# Substitutions in an antibody Fv directed at Clupeoidei ASC

The binder covers a mostly helical surface of apoptosis-associated speck-like protein containing a CARD (ASC) from Clupeoidei, where an exposed phenylalanine lies among many charged side chains.

Target sequence, possibly one domain of the protein: MAVNSLDLLFRTLDDLESEDLKRFRTYLFDSEGNMEGFEPIPKGKLEDSDATDVASKMKEAYGGEGSVKMTLTILRKMNLNNLADKLERDAAESGKREGETVTHSTHAHV

Starting Fv: VH: EVQLVQSGAEVKKPGSSVKVSCKASGYPVNKHYLHWVRQAPGQSLEWIGYILDGLGLIDYNQKFKNRATLTVDNPTNTAYMELSSLRSEDTAFYYCVNRQKRLQYWGQGTLVTVSS VL: DIQLTQSPSTLSASVGDRVTITCRASESLDYYGGDDLTWFQQKPGKAPKLLMYATSKLHSGVPSRFSGSGSGTEFTLTISSLQPDDFATYYCQQEKNSLWSFGQGTKVEVK

The predicted pose of the binder on its target:
């Protein structure tokens, strides 16, 4: 129905430079309460994870909607606001499609 | 260095199927988008679909949804595109395309000729 | 489906000319950071080569005579002074939601 949350997550994470992905992983395992309502992912699960692994582990830990919210929060904390704005826009388009009587985001366009 | 090497040209009859291979080197093919695109002689580029096997994501151009199948064989780091119920208008160059970091790496193309 | 329409379909030009190719999208391609449109160069018998990405960023090794601009639904590729190596067909492409589409191409040929 809506755009797949794993697709949204991966496109966002794939746009990160390697150093930024490393910083992103650090925010995910930070145990301090700076991420209200979300439990950190244990560092051992994230060590040396690539964008594919991070996306999968976030979906497992937070679900689809939670993963998008967490990613937005982290990108804002990293001052990567252009990526956060893009993700926010893409997620909003997914929400609009949920209200449609037809169509799913998995169909291709020519 | 990312490289995509595709299988050789094929001649097929209408109604049959073709399976084009795309061997990746320099990166794990299951961890990045792999798109398939074709170009009929004298025509524009046409998107077939993508696969991101590591996340279980596959999507197709609606035109090809019932005829195209995208797969990945992880041990050989090779992707495949299979197109069934071939018609003469399926004659084209078929390309695999790796997308990562907003850049695209294209295979060399595989000519598939469908003739009666 | 996001349709991309290029103009002109064919362009006759001489070495040294300024060449402009337009790509129009059927709906907005807006992305912050920004960059929604990719350009390819293709010569006969060859795979398309990435020329520009993110609307205005040159791919590695592409001469600075190429430039791109645009936003929303309107995008241009400009060659400031056409060189012999630039006679080719040019395609625009969009990637919104990982669902690709391509313009029909613009052939730049010798006048």
């Amino acid at each position: 129905m809506a755009v797949n949350s794993l697709d949204l997550l991966f496109r966002t994470l794939d746009d990160l430079e390697s150093e930024d992905l490393k910083r992103f992983r650090t925010y995910l395992f930070d145990s301090e309460g700076n991420m209200e309502g979300f439990e950190p992912i244990p560092k051992g699960k994230l060590e040396d994870s690539d964008a594919t692994d991070v996306a999968s582990k976030m979906k497992e830990a937070y679900g689809g909607e939670g993963s998008v919210k967490m990613t937005l929060t982290i990108l804002r904390k990293m001052n990567l606001n252009n990526l956060a704005d893009k993700l926010e826009r893409d997620a909003a388009e997914s929400g609009k499609r949920e209200g449609e009587t037809v169509t799913h985001s998995t169909h291709a366009h020519v | 260095e990312v490289q995509l090497v595709q299988s050789g040209a094929e001649v097929k009859k209408p109604g049959s199927s073709v399976k084009v291979s795309c061997k990746a080197s320099g990166y794990p093919v299951n961890k990045h988008y792999l798109h398939w695109v074709r170009q009929a002689p004298g025509q524009s580029l046409e998107w077939i679909g993508y696969i991101l096997d590591g996340l279980g994501l596959i999507d197709y151009n609606q035109k090809f949804k019932n005829r195209a199948t995208l797969t990945v064989d992880n041990p050989t780091n090779t992707a495949y595109m299979e197109l069934s119920s071939l018609r003469s208008e399926d004659t084209a160059f078929y390309y695999c395309v790796n997308r990562q970091k907003r850049l695209q790496y294209w295979g060399q193309g595989t000519l598939v000729t469908v003739s009666s | 489906d996001i349709q991309l329409t290029q103009s002109p379909s064919t362009l006759s030009a001489s070495v040294g000319d300024r060449v402009t190719i337009t790509c129009r999208a059927s709906e907005s391609l807006d992305y912050y950071g920004g960059d929604d449109l990719t350009w390819f160069q293709q010569k006969p018998g060859k795979a398309p080569k990435l020329l520009m990405y993110a609307t205005s960023k040159l791919h590695s090794g592409v001469p600075s005579r190429f430039s791109g601009s645009g936003s929303g639904t309107e995008f241009t590729l400009t060659i400031s002074s056409l060189q012999p190596d630039d006679f080719a067909t040019y395609y625009c492409q969009q990637e919104k939601n990982s669902l690709w589409s391509f313009g029909q191409g613009t052939k730049v040929e010798v006048k």

Binder residues are marked HC (heavy chain) or LC (light chain), and unmarked residues belong to the target. Numbering runs sequentially along each chain and follows no antibody scheme. All structures and binding outcomes here are computational estimates, and none has been measured.

At the start, HC Y33, HC L52 and HC L55 surround target F10, and HC L57 lies against N4, L6 and D7. Salt bridges join HC K31 to D50 and D53, HC R99 to D14 and D15, and LC K96 to E93. Each mutant is compared with the parent sequence, meaning the best design up to that point.

1. LC Y32→S, in CDR-L1, leaves predicted binding about the same. The tyrosine rests against target D85, whereas the serine only grazes K86, R89 and D90 in a shifted pose. The ring appears dispensable, but serine offers no advantage and is not kept.

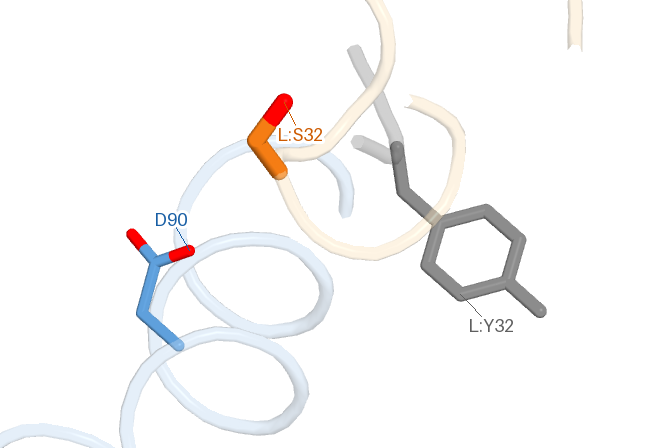
LC Y32→S near target D90, with the old binder laid onto the new pose, the old side chain in gray, the new one in orange and the target residue in blue. In every panel, a dashed line is a polar contact in that particular model; the text follows the consensus of the predictions, so the two can differ.

2. LC Y32→G is expected to give a stronger binder. Glycine gives up the packing on target D85 and only brushes R89, while HC L57 loses contact with N4. These contacts do not explain the gain. Since serine also removes the ring, the benefit may come from the backbone freedom that glycine gives the loop. This mutant becomes the parent sequence.

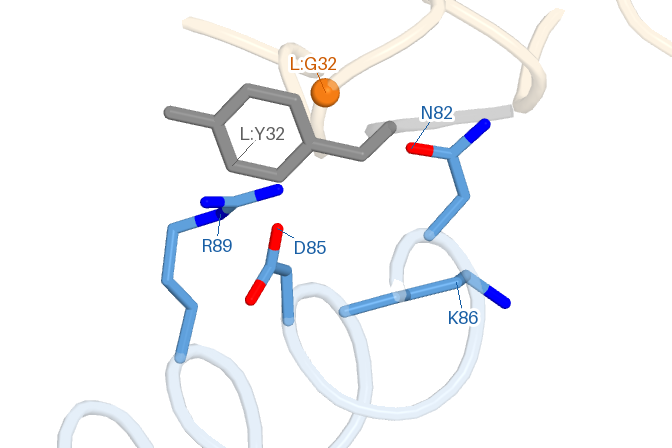
LC Y32→G with target N82, D85, K86 and R89.

3. With LC D36→H, also in CDR-L1, the Fv is predicted to bind much more weakly. The aspartate forms a salt bridge with target K86, which a largely neutral histidine cannot replace. The pose moves, and HC Y33 loses a hydrogen bond to the D7 backbone. The charge pair probably helps position the light chain, and the aspartate stays.

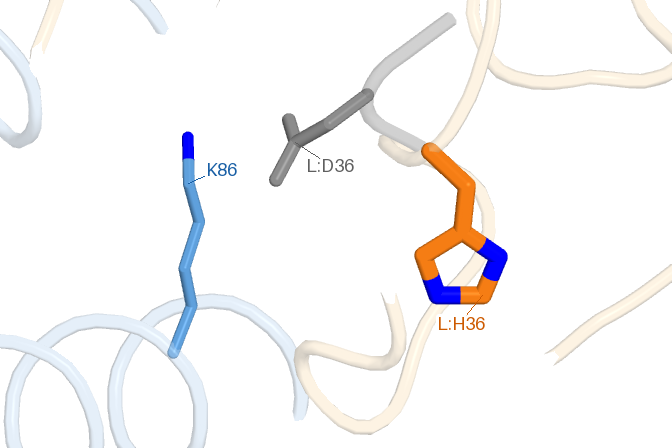
LC D36→H beside target K86.

4. The HC D59→I mutant, in CDR-H2, is predicted to bind more tightly. The aspartate has no stable partner, while isoleucine packs against V102 in the target's C-terminal tail. In the adjusted pose, HC Y33 packs against D7, and LC E27 moves away from the like-charged E93. Both the added nonpolar contact and the removal of a negative charge near an acidic surface may contribute. The substitution is carried forward.

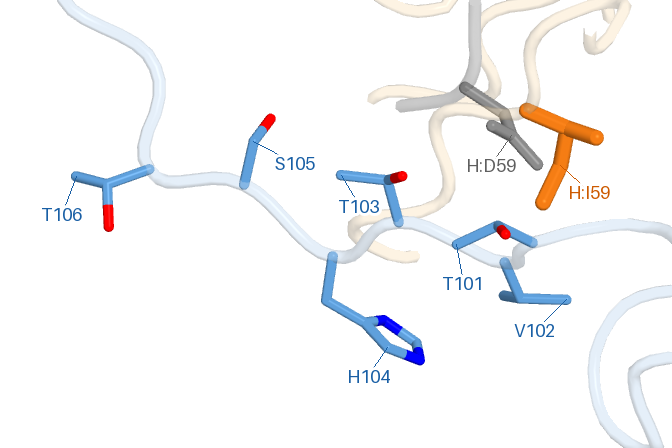
HC D59→I with the target segment from T101 to T106.

5. HC I58→T, at the adjacent position, makes no appreciable difference to expected binding. Isoleucine lies against target S105 and H107, whereas threonine makes only glancing contact with H107 and A108 as the pose shifts. This particular packing on the tail seems to contribute little, and the parent sequence is unchanged.

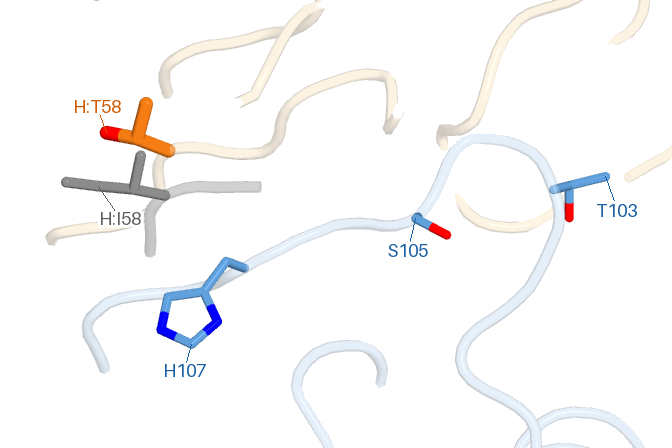
HC I58→T with target T103, S105 and H107.

6. Tighter binding is predicted for HC G54→L, in CDR-H2. Glycine scarcely reaches target T52, but leucine covers both T52 and S56, one helical turn apart, probably filling unused space. As the pose shifts, HC L55 gains a backbone hydrogen bond to K59 while leaving L6 and T52, and HC L57 regains N4. HC K101 replaces HC R99 in the salt bridge to D14. This mutant is the new parent sequence.

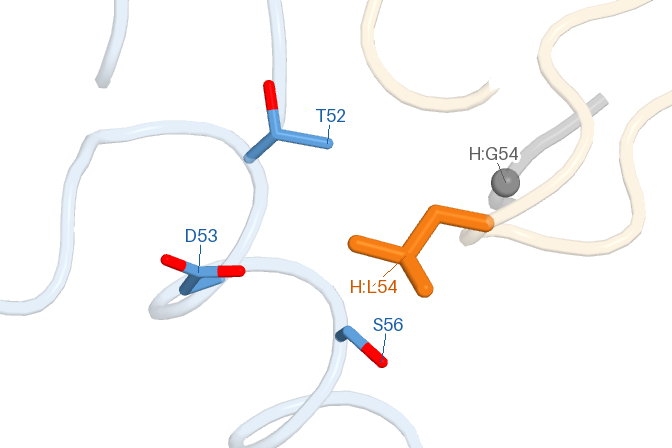
HC G54→L with target T52, D53 and S56.

7. The LC L37→F mutant, in CDR-L1, is expected to be a weaker binder. Neither side chain makes lasting contact with the target, so the effect is presumably indirect, perhaps from fitting a larger ring within the Fv. In the altered pose, HC L54 leaves S56 and HC K101 loses its bonds to D14, although HC R99 pairs with that aspartate instead. Leucine is retained.

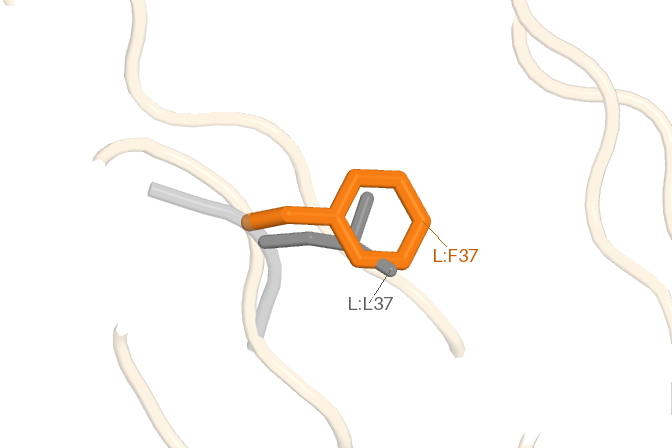
LC L37→F, with the old binder laid onto the new pose and no target residue close enough to draw.

8. LC N97→R, in CDR-L3, weakens predicted binding sharply. Asparagine sits against target V3, whereas arginine forms salt bridges with D90 and E93 but also approaches the positive charge of target R97. The pose changes, and packing is lost between HC K31 and T52, HC L54 and S56, and HC L55 and A55. Repulsion and disturbed heavy-chain packing apparently outweigh the new charge pairs, and the substitution is dropped.

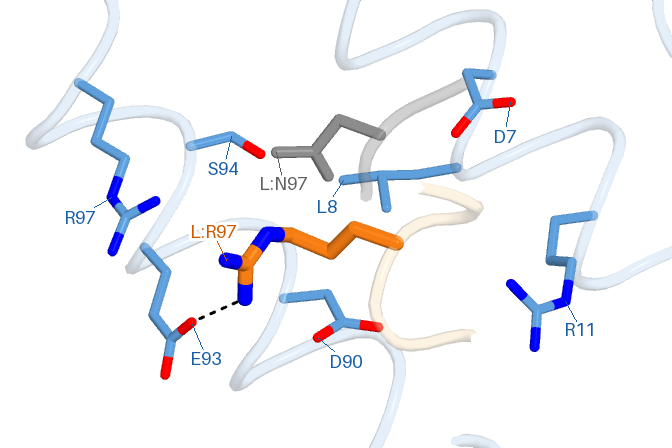
LC N97→R with target residues including D7, R11, D90, E93 and R97.

9. The HC I58→L mutant is predicted to bind more weakly. In this parent sequence, isoleucine only skims target T106 and H107, and leucine makes no consistent contact. Its CDR-H2 neighbours rearrange: HC L54 leaves S56, HC L55 loses its hydrogen bond to K59, and HC L57 leaves N4. Branching at the β-carbon, which isoleucine and threonine share and leucine lacks, may support the loop's shape. Isoleucine stays.

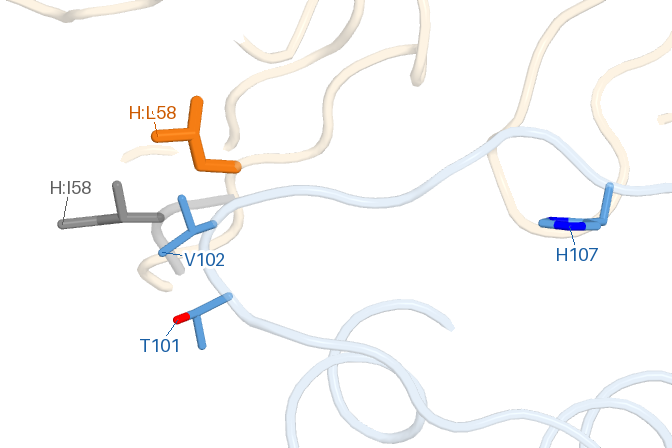
HC I58→L with target T101, V102 and H107.

10. HC Y33→F, in CDR-H1, is expected to produce a much weaker binder. Tyrosine packs against target D7 and F10 and hydrogen-bonds to D7. Phenylalanine keeps F10 and touches R11, but lacks the hydroxyl for that bond. The shifted pose also puts HC R99 near the like-charged R11 and breaks the salt bridge from HC K101 to D14. The hydroxyl probably helps hold the interface in register, and tyrosine is kept.

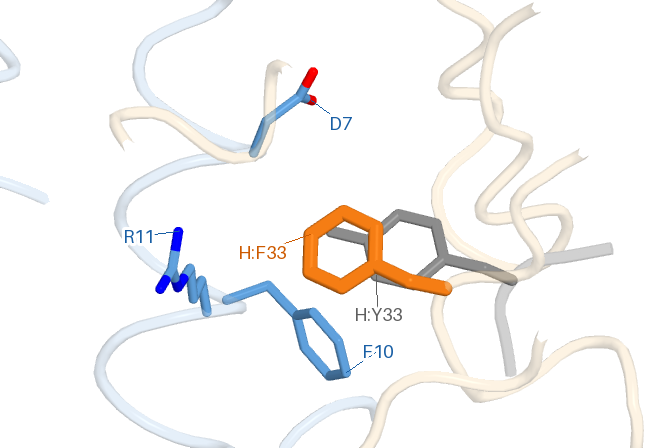
HC Y33→F with target D7, F10 and R11.

11. Far weaker binding is predicted for LC S98→R, in CDR-L3. Serine hydrogen-bonds to target D7, but the arginine mutant cannot be placed reliably on the target, so its contacts are unknown. Although a positive charge might seem to suit an aspartate, the site may be too confined for so long a side chain. The parent sequence stands.

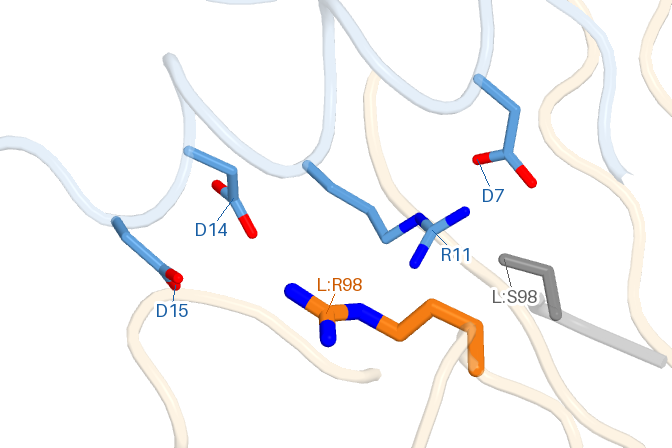
LC S98→R with target D7, R11, D14 and D15.

12. With HC L55→E, in CDR-H2, the Fv is expected to be a far weaker binder. Leucine lies against target F10, A55 and S56. Glutamate still touches F10, and forms a hydrogen bond to S56 and a salt bridge to K59. However, the pose moves, HC Y50 loses its hydrogen bond to D7, and HC L54 leaves T52. The polar gains probably do not repay the cost of placing a charge against the F10 ring. Leucine remains.

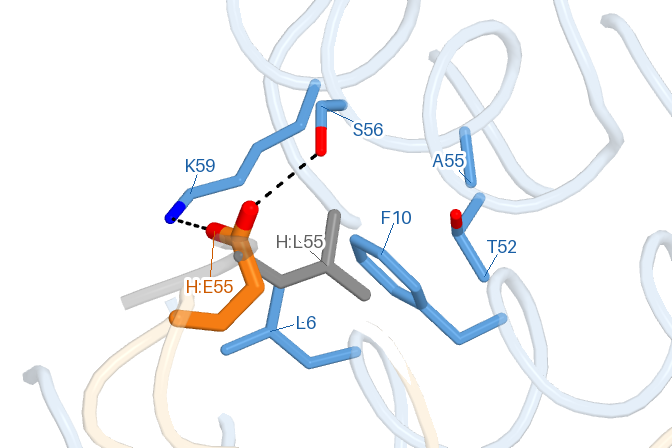
HC L55→E with target L6, F10, T52, A55, S56 and K59.

13. The HC I59→A mutant is predicted to bind more weakly. Isoleucine by now only brushes target T106, and alanine has no lasting contact. HC L54 leaves S56, HC L55 loses its bond to K59, and HC K101 loses its salt bridge to D14. The bulk of isoleucine may therefore help seat CDR-H2, suggesting that its earlier benefit goes beyond removing a charge. Alanine is not adopted.

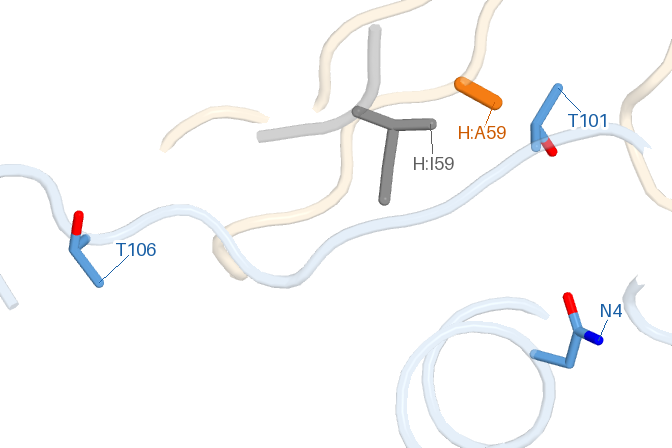
HC I59→A with target N4, T101 and T106.

14. HC I58→S causes a large fall in predicted binding. Serine loses the light contact with target T106 and H107. In the new pose, HC L54 leaves S56 and LC Y31 leaves R89, while HC R99 takes over D14 from HC K101 and also pairs with D15. The result fits a preference for β-branching, although threonine is compared only with an earlier parent sequence. Isoleucine is again kept.

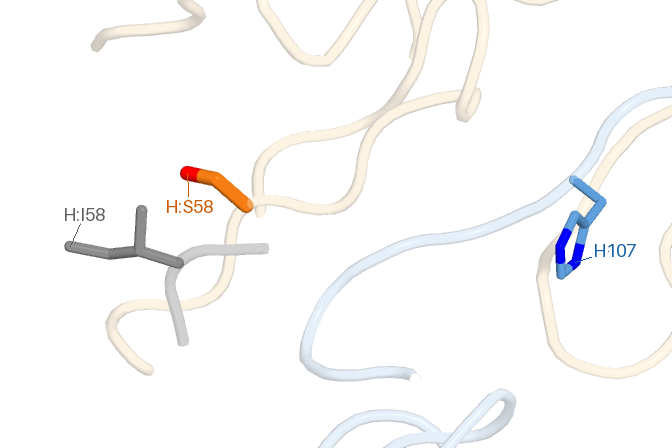
HC I58→S near target H107.

15. The HC L54→M mutant is expected to be a weaker binder. Methionine keeps the contact with target T52 but not with S56, and the salt bridge to D14 again passes from HC K101 to HC R99. The branched leucine seems to fit this helical surface better than a flexible, linear side chain, and it is retained.

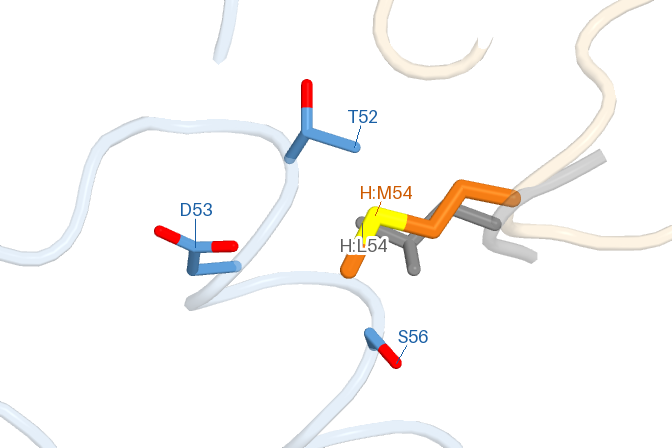
HC L54→M with target T52, D53 and S56.

The best design overall is mutant 6, which combines LC Y32→G, HC D59→I and HC G54→L. It is predicted to bind much more tightly than the starting Fv, and its interface is modelled with confidence.

Final Fv: VH: EVQLVQSGAEVKKPGSSVKVSCKASGYPVNKHYLHWVRQAPGQSLEWIGYILDLLGLIIYNQKFKNRATLTVDNPTNTAYMELSSLRSEDTAFYYCVNRQKRLQYWGQGTLVTVSS VL: DIQLTQSPSTLSASVGDRVTITCRASESLDYGGGDDLTWFQQKPGKAPKLLMYATSKLHSGVPSRFSGSGSGTEFTLTISSLQPDDFATYYCQQEKNSLWSFGQGTKVEVK

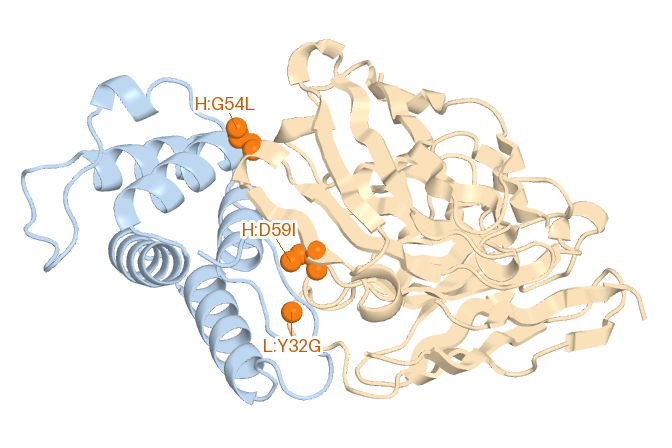
The final complex, with the target in pale blue, the binder in pale orange, and LC Y32→G, HC G54→L and HC D59→I marked by orange spheres.

Against this target, the predictions favor a nonpolar CDR-H2. HC L52 and HC L55 cover F10, HC L54 spans T52 and S56, and HC L57 lies along N4, L6 and D7. Beside this patch, target D7 takes hydrogen bonds from the hydroxyl-bearing HC Y33, HC Y50 and LC S98. Complementary charges surround it, with HC K31 at D50 and D53, HC K101 at D14, HC R102 at D15, and LC K96 at E93, although these basic residues are not tested by substitution. LC position 36 does better with aspartate than with histidine.

Positions with little side-chain contact also matter. The predictions favor glycine at LC 32, whose backbone bonds to target D90 in the final model, along with leucine at LC 37, a β-branched residue at HC 58 and isoleucine at HC 59. They disfavor removing the HC Y33 hydroxyl, placing an acid against F10, and putting arginine at LC 97 or LC 98. New salt bridges do not improve predicted binding in the mutants that also loosen the hold of HC L54 on T52 and S56.